# Tuning a minibinder against a CheX-like protein

Target, a chemotaxis phosphatase CheX-like domain-containing protein from an Acidobacteriota bacterium: MRFTHEDLFEILETIWSTQLGFELDDNEQSDAVTKEAEESLMTGTVQISGGFAGAVHLICGRSVVRAAAARMFSVPEVELTDEDLRDALGELTNMVGGNVKTLLPGSEFISLPTVIEGSNYGIARLDSDIVAETQGFYEGRPLRAVLLADHR

Starting minibinder, 73 residues: SDAVKQAMKELLRDLQSLVDQNKGGADEIKEKLLQFMKDNGLTAETFLDTLEKIGEDDYVSRVARKMIEHMLR

Predicted structure:
């Protein structure tokens, strides 16, 4: 069995629905995002090692992270700090990575999450192959997950 | 308060198991934490002190810390 783009989306959808109470859309249905083109990105990354070597990247607009953090910590969005946003994305990335790891034969270890402002996906991809990639939407606002395998 | 510490460890472990099975959401976690505090007469400060002494560093412990720290504001 190969790990598919759909497997990755199902992992995202399961995490959002069960932990946060959101249903992610699998296609762009809302015009609410047209003004959000200027929104900064945040990226969470975990490394997977053992028989599989690679990384999971969870790349989200800041407003998506803020909505997720509010649900995860049960706190109004206006009260969240930048640290809360980084912590929430780290936890979500850890959950995505953990679920991915369970589906990868031979994977044994997952790193602690690293969270950055912006995205390092373009650089990380230079040394890796894309195994799977998916995009989900919260009220028209995108988030992406990518599973990379390190070059041998 | 060693009994409370042990009971809190068991609660956190049980909640973490539910999360690992994709069965426990944030609202349920918060409800269980607040009920535990009520049942054991803990304030937010004494809950956080006890959590620090337990020293677990799993998802539920980190989320619980954030949820209860917010109550102090």
């Amino acid at each position: 069995m190969r790990f598919t783009h759909e497997d990755l989306f199902e992992i995202l959808e399961t995490i959002w629905s069960t932990q946060l109470g959101f249903e992610l859309d699998d296609n762009e249905q809302s015009d609410a995002v047209t003004k959000e083109a200027e929104e900064s990105l945040m990226t969470g990354t975990v490394q997977i090692s053992g028989g599989f070597a690679g990384a999971v990247h969870l790349i989200c607009g800041r407003s998506v992270v803020r909505a997720a953090a509010a649900r995860m910590f049960s706190v109004p969005e206006v009260e969240l700090t930048d640290e809360d946003l980084r912590d929430a994305l780290g936890e979500l990335t850890n959950m995505v990575g953990g679920n991915v790891k369970t589906l990868l034969p031979g994977s044994e270890f997952i790193s602690l999450p690293t969270v950055i402002e912006g995205s390092n996906y373009g650089i990380a991809r230079l040394d890796s192959d894309i195994v799977a990639e998916t995009q989900g939407f919260y009220e028209g606002r995108p988030l992406r997950a990518v599973l990379l395998a390190d070059h041998r | 308060s060693d009994a409370v510490k042990q009971a809190m460890k068991e609660l956190l472990r049980d909640l973490q198991s539910l999360v690992d099975q994709n069965k426990g959401g944030a609202d349920e976690i918060k409800e269980k934490l607040l009920q535990f505090m009520k049942d054991n007469g803990l304030t937010a400060e004494t809950f956080l002190d006890t959590l620090e002494k337990i020293g677990e560093d799993d998802y539920v412990s980190r989320v619980a810390r954030k949820m209860i720290e917010h109550m102090l504001r």

The site is largely helical. Binder helix 4 sets Tyr59, Val63 and Met67 against a hydrophobic patch formed by target Met72, Phe73 and Met95, while its Arg62, Lys66 and His70 meet nearby acidic residues. Binder Gly24, in a loop, and Ala26, in helix 2, hydrogen-bond to target Gln19, and binder Lys30 reaches Ser74 in a target loop.

All structures and binding changes here are computed, not measured, and reflect how a predictive model rates each interface. Each candidate is made from, and compared with, the parent sequence, meaning the best design so far.

## 1. Asn22 to Gly

What happens when binder loop residue Asn22 becomes Gly?

Prediction: Modelled binding is essentially unchanged. Asn22 rests against target Thr14, whereas Gly only grazes target Thr18. The binder's backbone hydrogen bonds to target Gln19 disappear, as does Lys30's packing on target Ser74, but a new bond from binder Asp27 to that serine may compensate. The parent sequence stays.

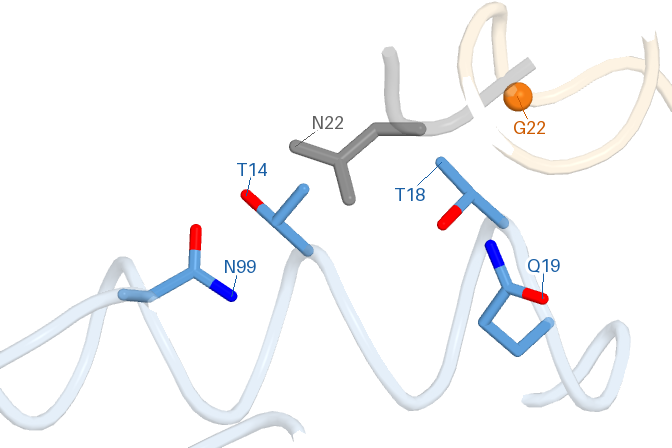
Asn22 to Gly, with the old side chain gray, the new residue orange, and target Thr14, Thr18, Gln19 and Asn99 blue. In every panel, a dashed line is a polar contact in that particular model; the text follows the consensus of the predictions, so the two can differ.

## 2. Lys66 to Ala

How does Lys66 to Ala, in binder helix 4, affect the interface?

Prediction: The modelled interface deteriorates sharply. Lys66 lies against target Phe73 and Asp87 and forms salt bridges with Asp84 and Asp87. With Ala, the binder cannot be placed reliably, plausibly because a methyl group supplies neither the reach nor the charge.

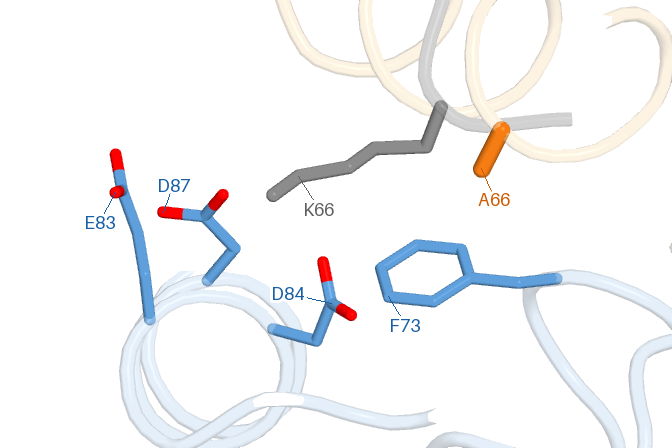
Lys66 to Ala beside target Phe73, Asp84 and Asp87.

## 3. Lys66 to Arg

What if binder Lys66 becomes Arg?

Prediction: Computed binding is greatly reduced. Arg keeps the contact with target Phe73 and the salt bridge to Asp84, but loses Asp87. Positive charge alone seems insufficient: lysine's compact amino group may fit between the two aspartates better than a broad guanidinium group.

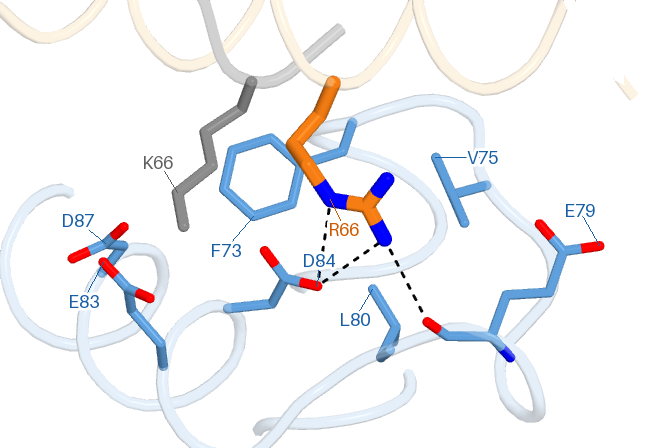
Lys66 to Arg with target Phe73, Glu79, Asp84 and Asp87.

## 4. Lys30 to Glu

What follows from Lys30 to Glu in binder helix 2?

Prediction: Expected binding is much reduced. Lys30 packs against target Ser74 and bonds to its backbone; Glu hydrogen-bonds to the serine without the packing. Contacts with target Thr14, Gln19 and Met95 are lost elsewhere, despite gains at Asp87 and Val75. A negative charge here may be poorly suited to this acidic site.

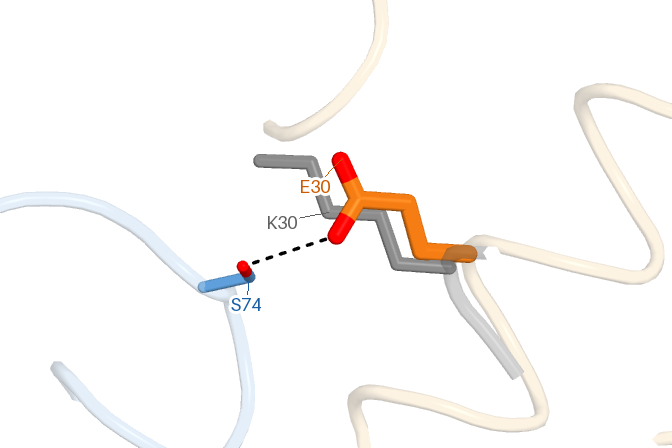
Lys30 to Glu next to target Ser74.

## 5. Tyr59 to Ser and Met67 to Ile

How does binder helix 4 fare with Tyr59 to Ser and Met67 to Ile?

Prediction: The modelled interface deteriorates. The tyrosine ring covers target Met72, Glu91 and Met95, while Ser only hydrogen-bonds to Glu91. Ile67 keeps methionine's contact with target Phe73. Losing the aromatic surface is the likelier cause, although the mutations are not tested separately.

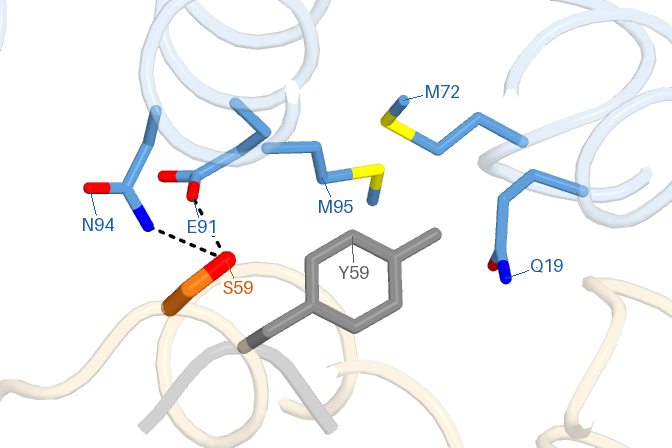
Tyr59 to Ser among target Met72, Glu91 and Met95.

## 6. Val63 to Gln

What does Val63 to Gln do in binder helix 4?

Prediction: Modelled binding is reduced. Like Val, Gln touches target Phe73, and it adds a hydrogen bond to the backbone of target Met72. However, binder Gly24 and Ala26 lose their bonds to target Gln19, and binder Asp20 approaches the similarly charged target Glu91. The longer, polar side chain may shift the binder unfavorably.

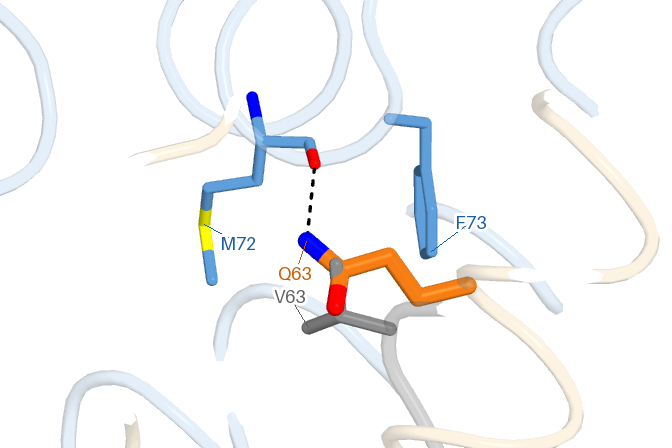
Val63 to Gln near target Met72 and Phe73.

## 7. Ala26 to Phe

What is the effect of Ala26 to Phe in binder helix 2?

Prediction: The modelled interface deteriorates severely. Ala26 nestles against target Met72 and shares a backbone-to-backbone hydrogen bond with target Gln19. The Phe candidate has no dependable bound arrangement, suggesting that this close approach leaves little room for a ring.

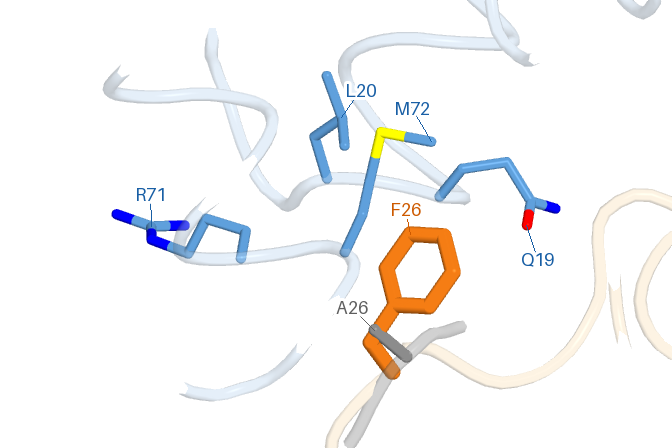
Ala26 to Phe with target Gln19, Leu20, Arg71 and Met72.

## 8. Val19 to Lys and Asn22 to Leu

What comes of pairing Val19 to Lys, in binder helix 1, with Asn22 to Leu?

Prediction: Computed binding is strongly reduced. Binder Val19 hardly reaches the target, whereas Lys meets target Met95 and forms a salt bridge with Glu91. Leu22 trades target Thr14 for Ile15 and Gln19. Meanwhile, binder Ala26 loses its backbone bond and Lys30 lets go of target Ser74. The new contacts may come at the expense of more useful ones.

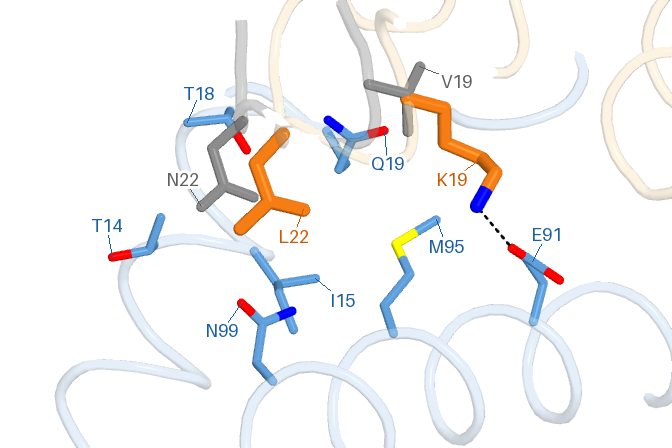
Val19 to Lys and Asn22 to Leu near target Ile15, Gln19, Glu91 and Met95.

## 9. Asn22 to Lys and Lys66 to Asp

How does the binder respond to Asn22 to Lys with Lys66 to Asp?

Prediction: Expected binding falls steeply. No trustworthy pose emerges to show what replaces the contacts with target Thr14, Phe73, Asp84 and Asp87. Binder Asp66 would probably repel those aspartates, though the loop mutation could also contribute.

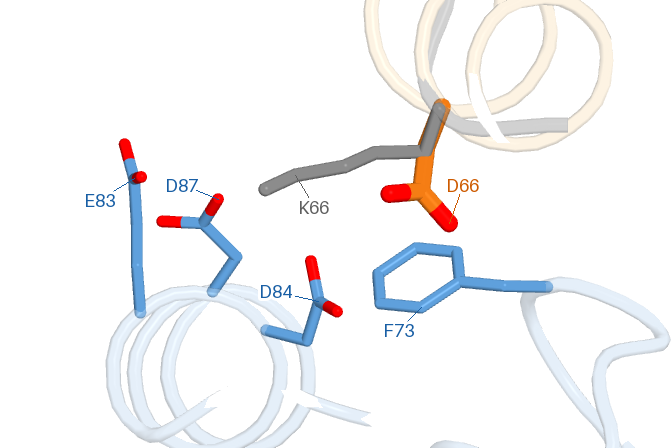
Lys66 to Asp, overlaid on the parent pose, with target Phe73, Asp84 and Asp87.

## 10. Gly24 to Tyr and Val63 to Arg

What happens with Gly24 to Tyr in the binder loop and Val63 to Arg in helix 4?

Prediction: The modelled interface deteriorates greatly. In the parent sequence, Gly24 bonds through its backbone to target Gln19 and Val63 sits on target Phe73. This candidate's placement is uncertain. Tyr might strain a turn that suits glycine, or Arg might crowd the hydrophobic patch.

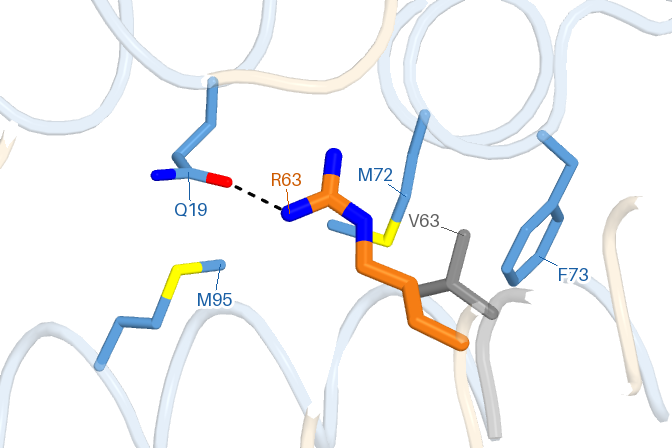
Val63 to Arg among target Gln19, Met72, Phe73 and Met95.

## 11. Lys66 to Glu and Met67 to Tyr

What do the adjacent binder mutations Lys66 to Glu and Met67 to Tyr produce?

Prediction: Modelled binding is far weaker. Both original residues lean on target Phe73, and the candidate finds no convincing pose. Reversing the charge that faces target Asp84 and Asp87 is a likely cause, but its effect cannot be separated from tyrosine's added bulk.

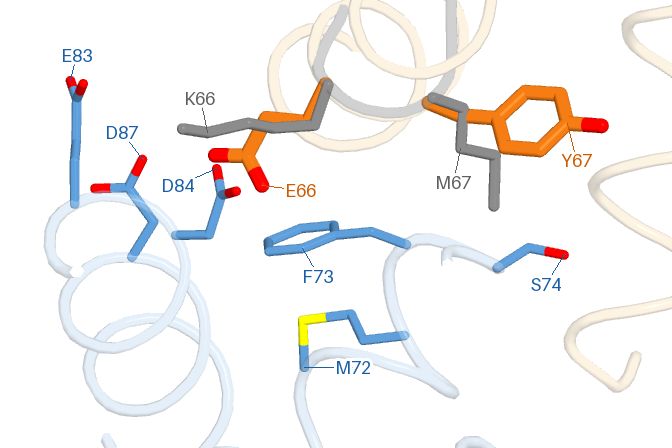
Lys66 to Glu and Met67 to Tyr, overlaid on the parent pose, with target Phe73, Asp84 and Asp87.

## 12. Asn22 to Arg and Lys30 to Met

How do binder mutations Asn22 to Arg and Lys30 to Met play out?

Prediction: A large reduction in computed binding follows. Asn22 originally touches target Thr14, and Lys30 engages target Ser74. Met cannot donate lysine's hydrogen bond, but without a reliable structure, the contacts do not reveal which mutation is responsible.

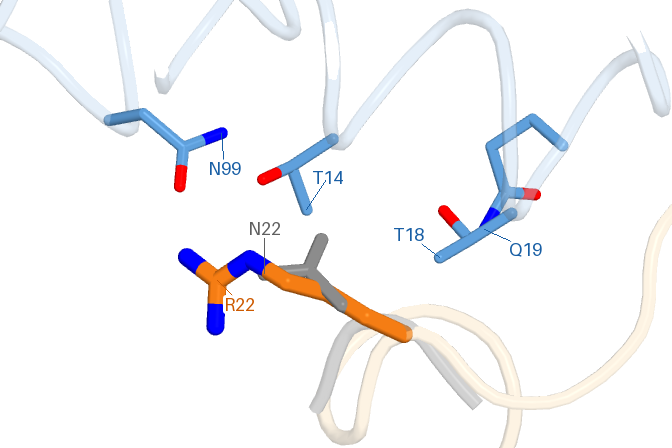
Asn22 to Arg, overlaid on the parent pose, near target Thr14, Thr18, Gln19 and Asn99.

## 13. Asp27 to Glu and Lys66 to Arg

What if Asp27 to Glu, in binder helix 2, accompanies Lys66 to Arg?

Prediction: The modelled interface deteriorates markedly. Either acid at position 27 only brushes the target. Arg66 retains target Phe73 and Asp84 and adds a bond to the Glu79 backbone, but again misses Asp87. Since Lys66 to Arg causes a large drop alone, it probably accounts for this one.

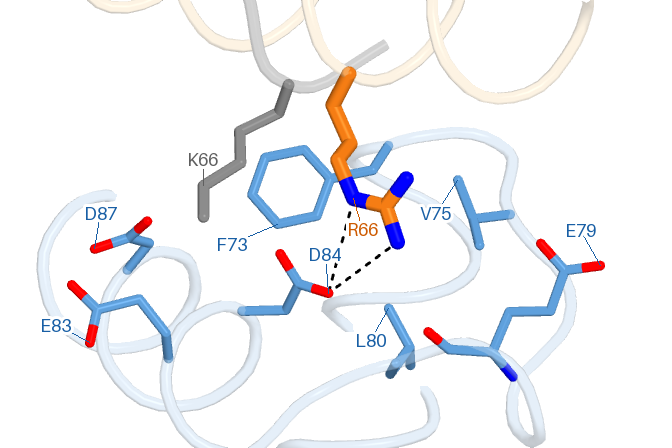
Lys66 to Arg beside target Phe73, Glu79, Asp84 and Asp87.

## 14. Arg62 to Tyr

What results from Arg62 to Tyr in binder helix 4?

Prediction: Expected binding is heavily reduced. Arg62 forms a salt bridge with target Glu91, which neutral Tyr cannot reproduce. The candidate has no well-defined pose, suggesting that this charge pair helps position the helix.

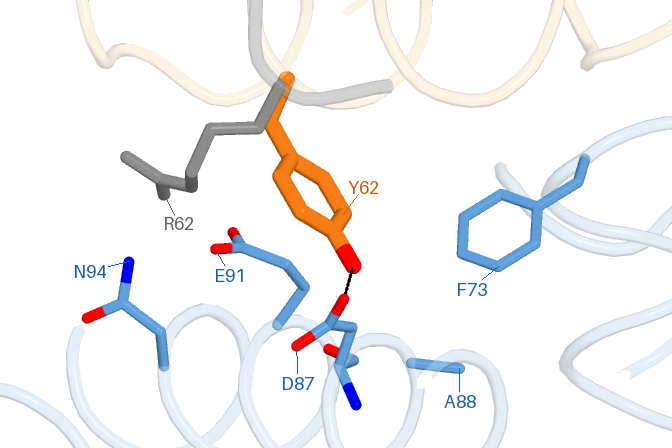
Arg62 to Tyr with target Phe73, Asp87 and Glu91.

## 15. Asn22 to Gln and Asp27 to Glu

How does the binder fare with Asn22 to Gln and Asp27 to Glu?

Prediction: The modelled interface improves. Each side chain grows by one methylene. Gln22 exchanges packing on target Thr14 for light touches across Thr14, Ile15, Thr18, Gln19 and Asn99. Asp27 skims target Arg71 and Ser74, whereas Glu makes no lasting contact, and binder Lys30 loses its bond to that serine's backbone. These contacts do not explain the gain. Both mutations enter the parent sequence.

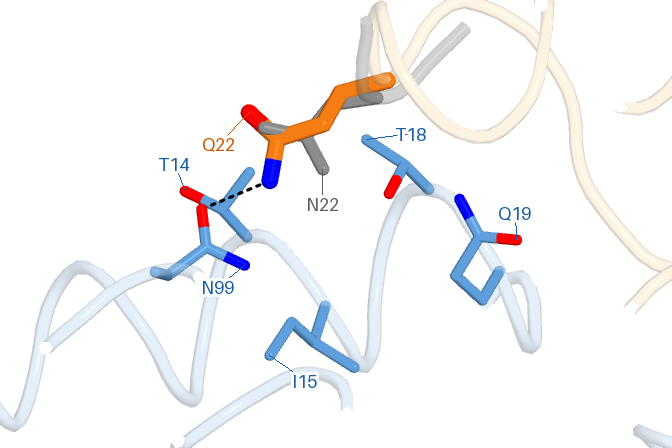
Asn22 to Gln near target Thr14, Ile15, Thr18, Gln19 and Asn99.

## 16. Val63 to Leu and Met67 to Leu

What do Val63 to Leu and Met67 to Leu do in binder helix 4?

Prediction: Computed binding is drastically reduced. Val63 and Met67 both press against target Phe73, and with the leucines the binder has no reliable placement. Because the mutations preserve hydrophobicity, shape probably matters at one or both positions. Neither is kept.

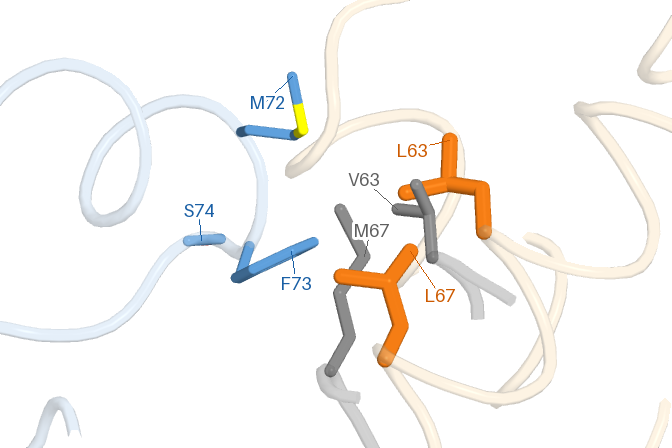
Val63 to Leu and Met67 to Leu with target Met72, Phe73 and Ser74.

## 17. Lys30 to Tyr

What happens when Lys30, in binder helix 2, becomes Tyr?

Prediction: Modelled binding is improved. In the parent sequence, Lys30 both touches and hydrogen-bonds to target Ser74; Tyr keeps only the packing. That bond therefore seems dispensable, and a rigid, uncharged ring may sit better against the target loop. The mutation is kept.

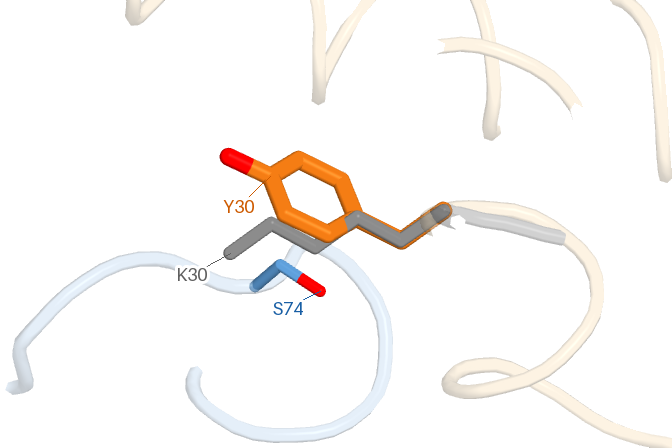
Lys30 to Tyr next to target Ser74.

## The resulting design

The best design carries Asn22 to Gln, Asp27 to Glu and Lys30 to Tyr. Its predicted binding is greatly improved over the start, and its interface is modelled with confidence.

Final sequence: SDAVKQAMKELLRDLQSLVDQQKGGAEEIYEKLLQFMKDNGLTAETFLDTLEKIGEDDYVSRVARKMIEHMLR

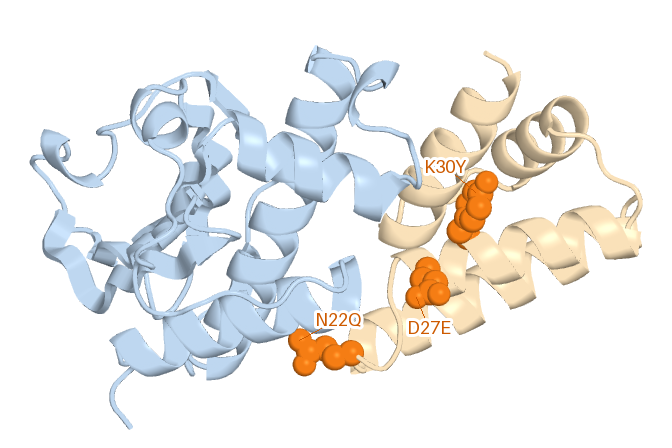
The final complex, with the target pale blue, the binder pale orange, and side chains that differ from the start as orange spheres.

## What this target wants from a binder

The predictions favor keeping the contact face of binder helix 4 intact. It offers aromatic Tyr59 to target Met72 and Met95, and compact Val63 and flexible Met67 to target Phe73. Binder Arg62 pairs with target Glu91, while position 66 is best served by lysine, which reaches both target Asp84 and Asp87. Binder His70 meets target Val75 and Asp84 in the final model, but is never varied.

Near target Gln19, the models favor small residues at binder positions 24 and 26, whose backbones make the hydrogen bonds. The gains come at the interface's edge: Gln22 together with Glu27, and an aromatic Tyr30 against target Ser74.

The predictions argue against acidic residues at binder positions 30 and 66, bulk at 26, and loss of the positive charge at 62. They also discourage adding contacts that displace the backbone bonds, or assuming that a chemically similar residue will fit around target Phe73.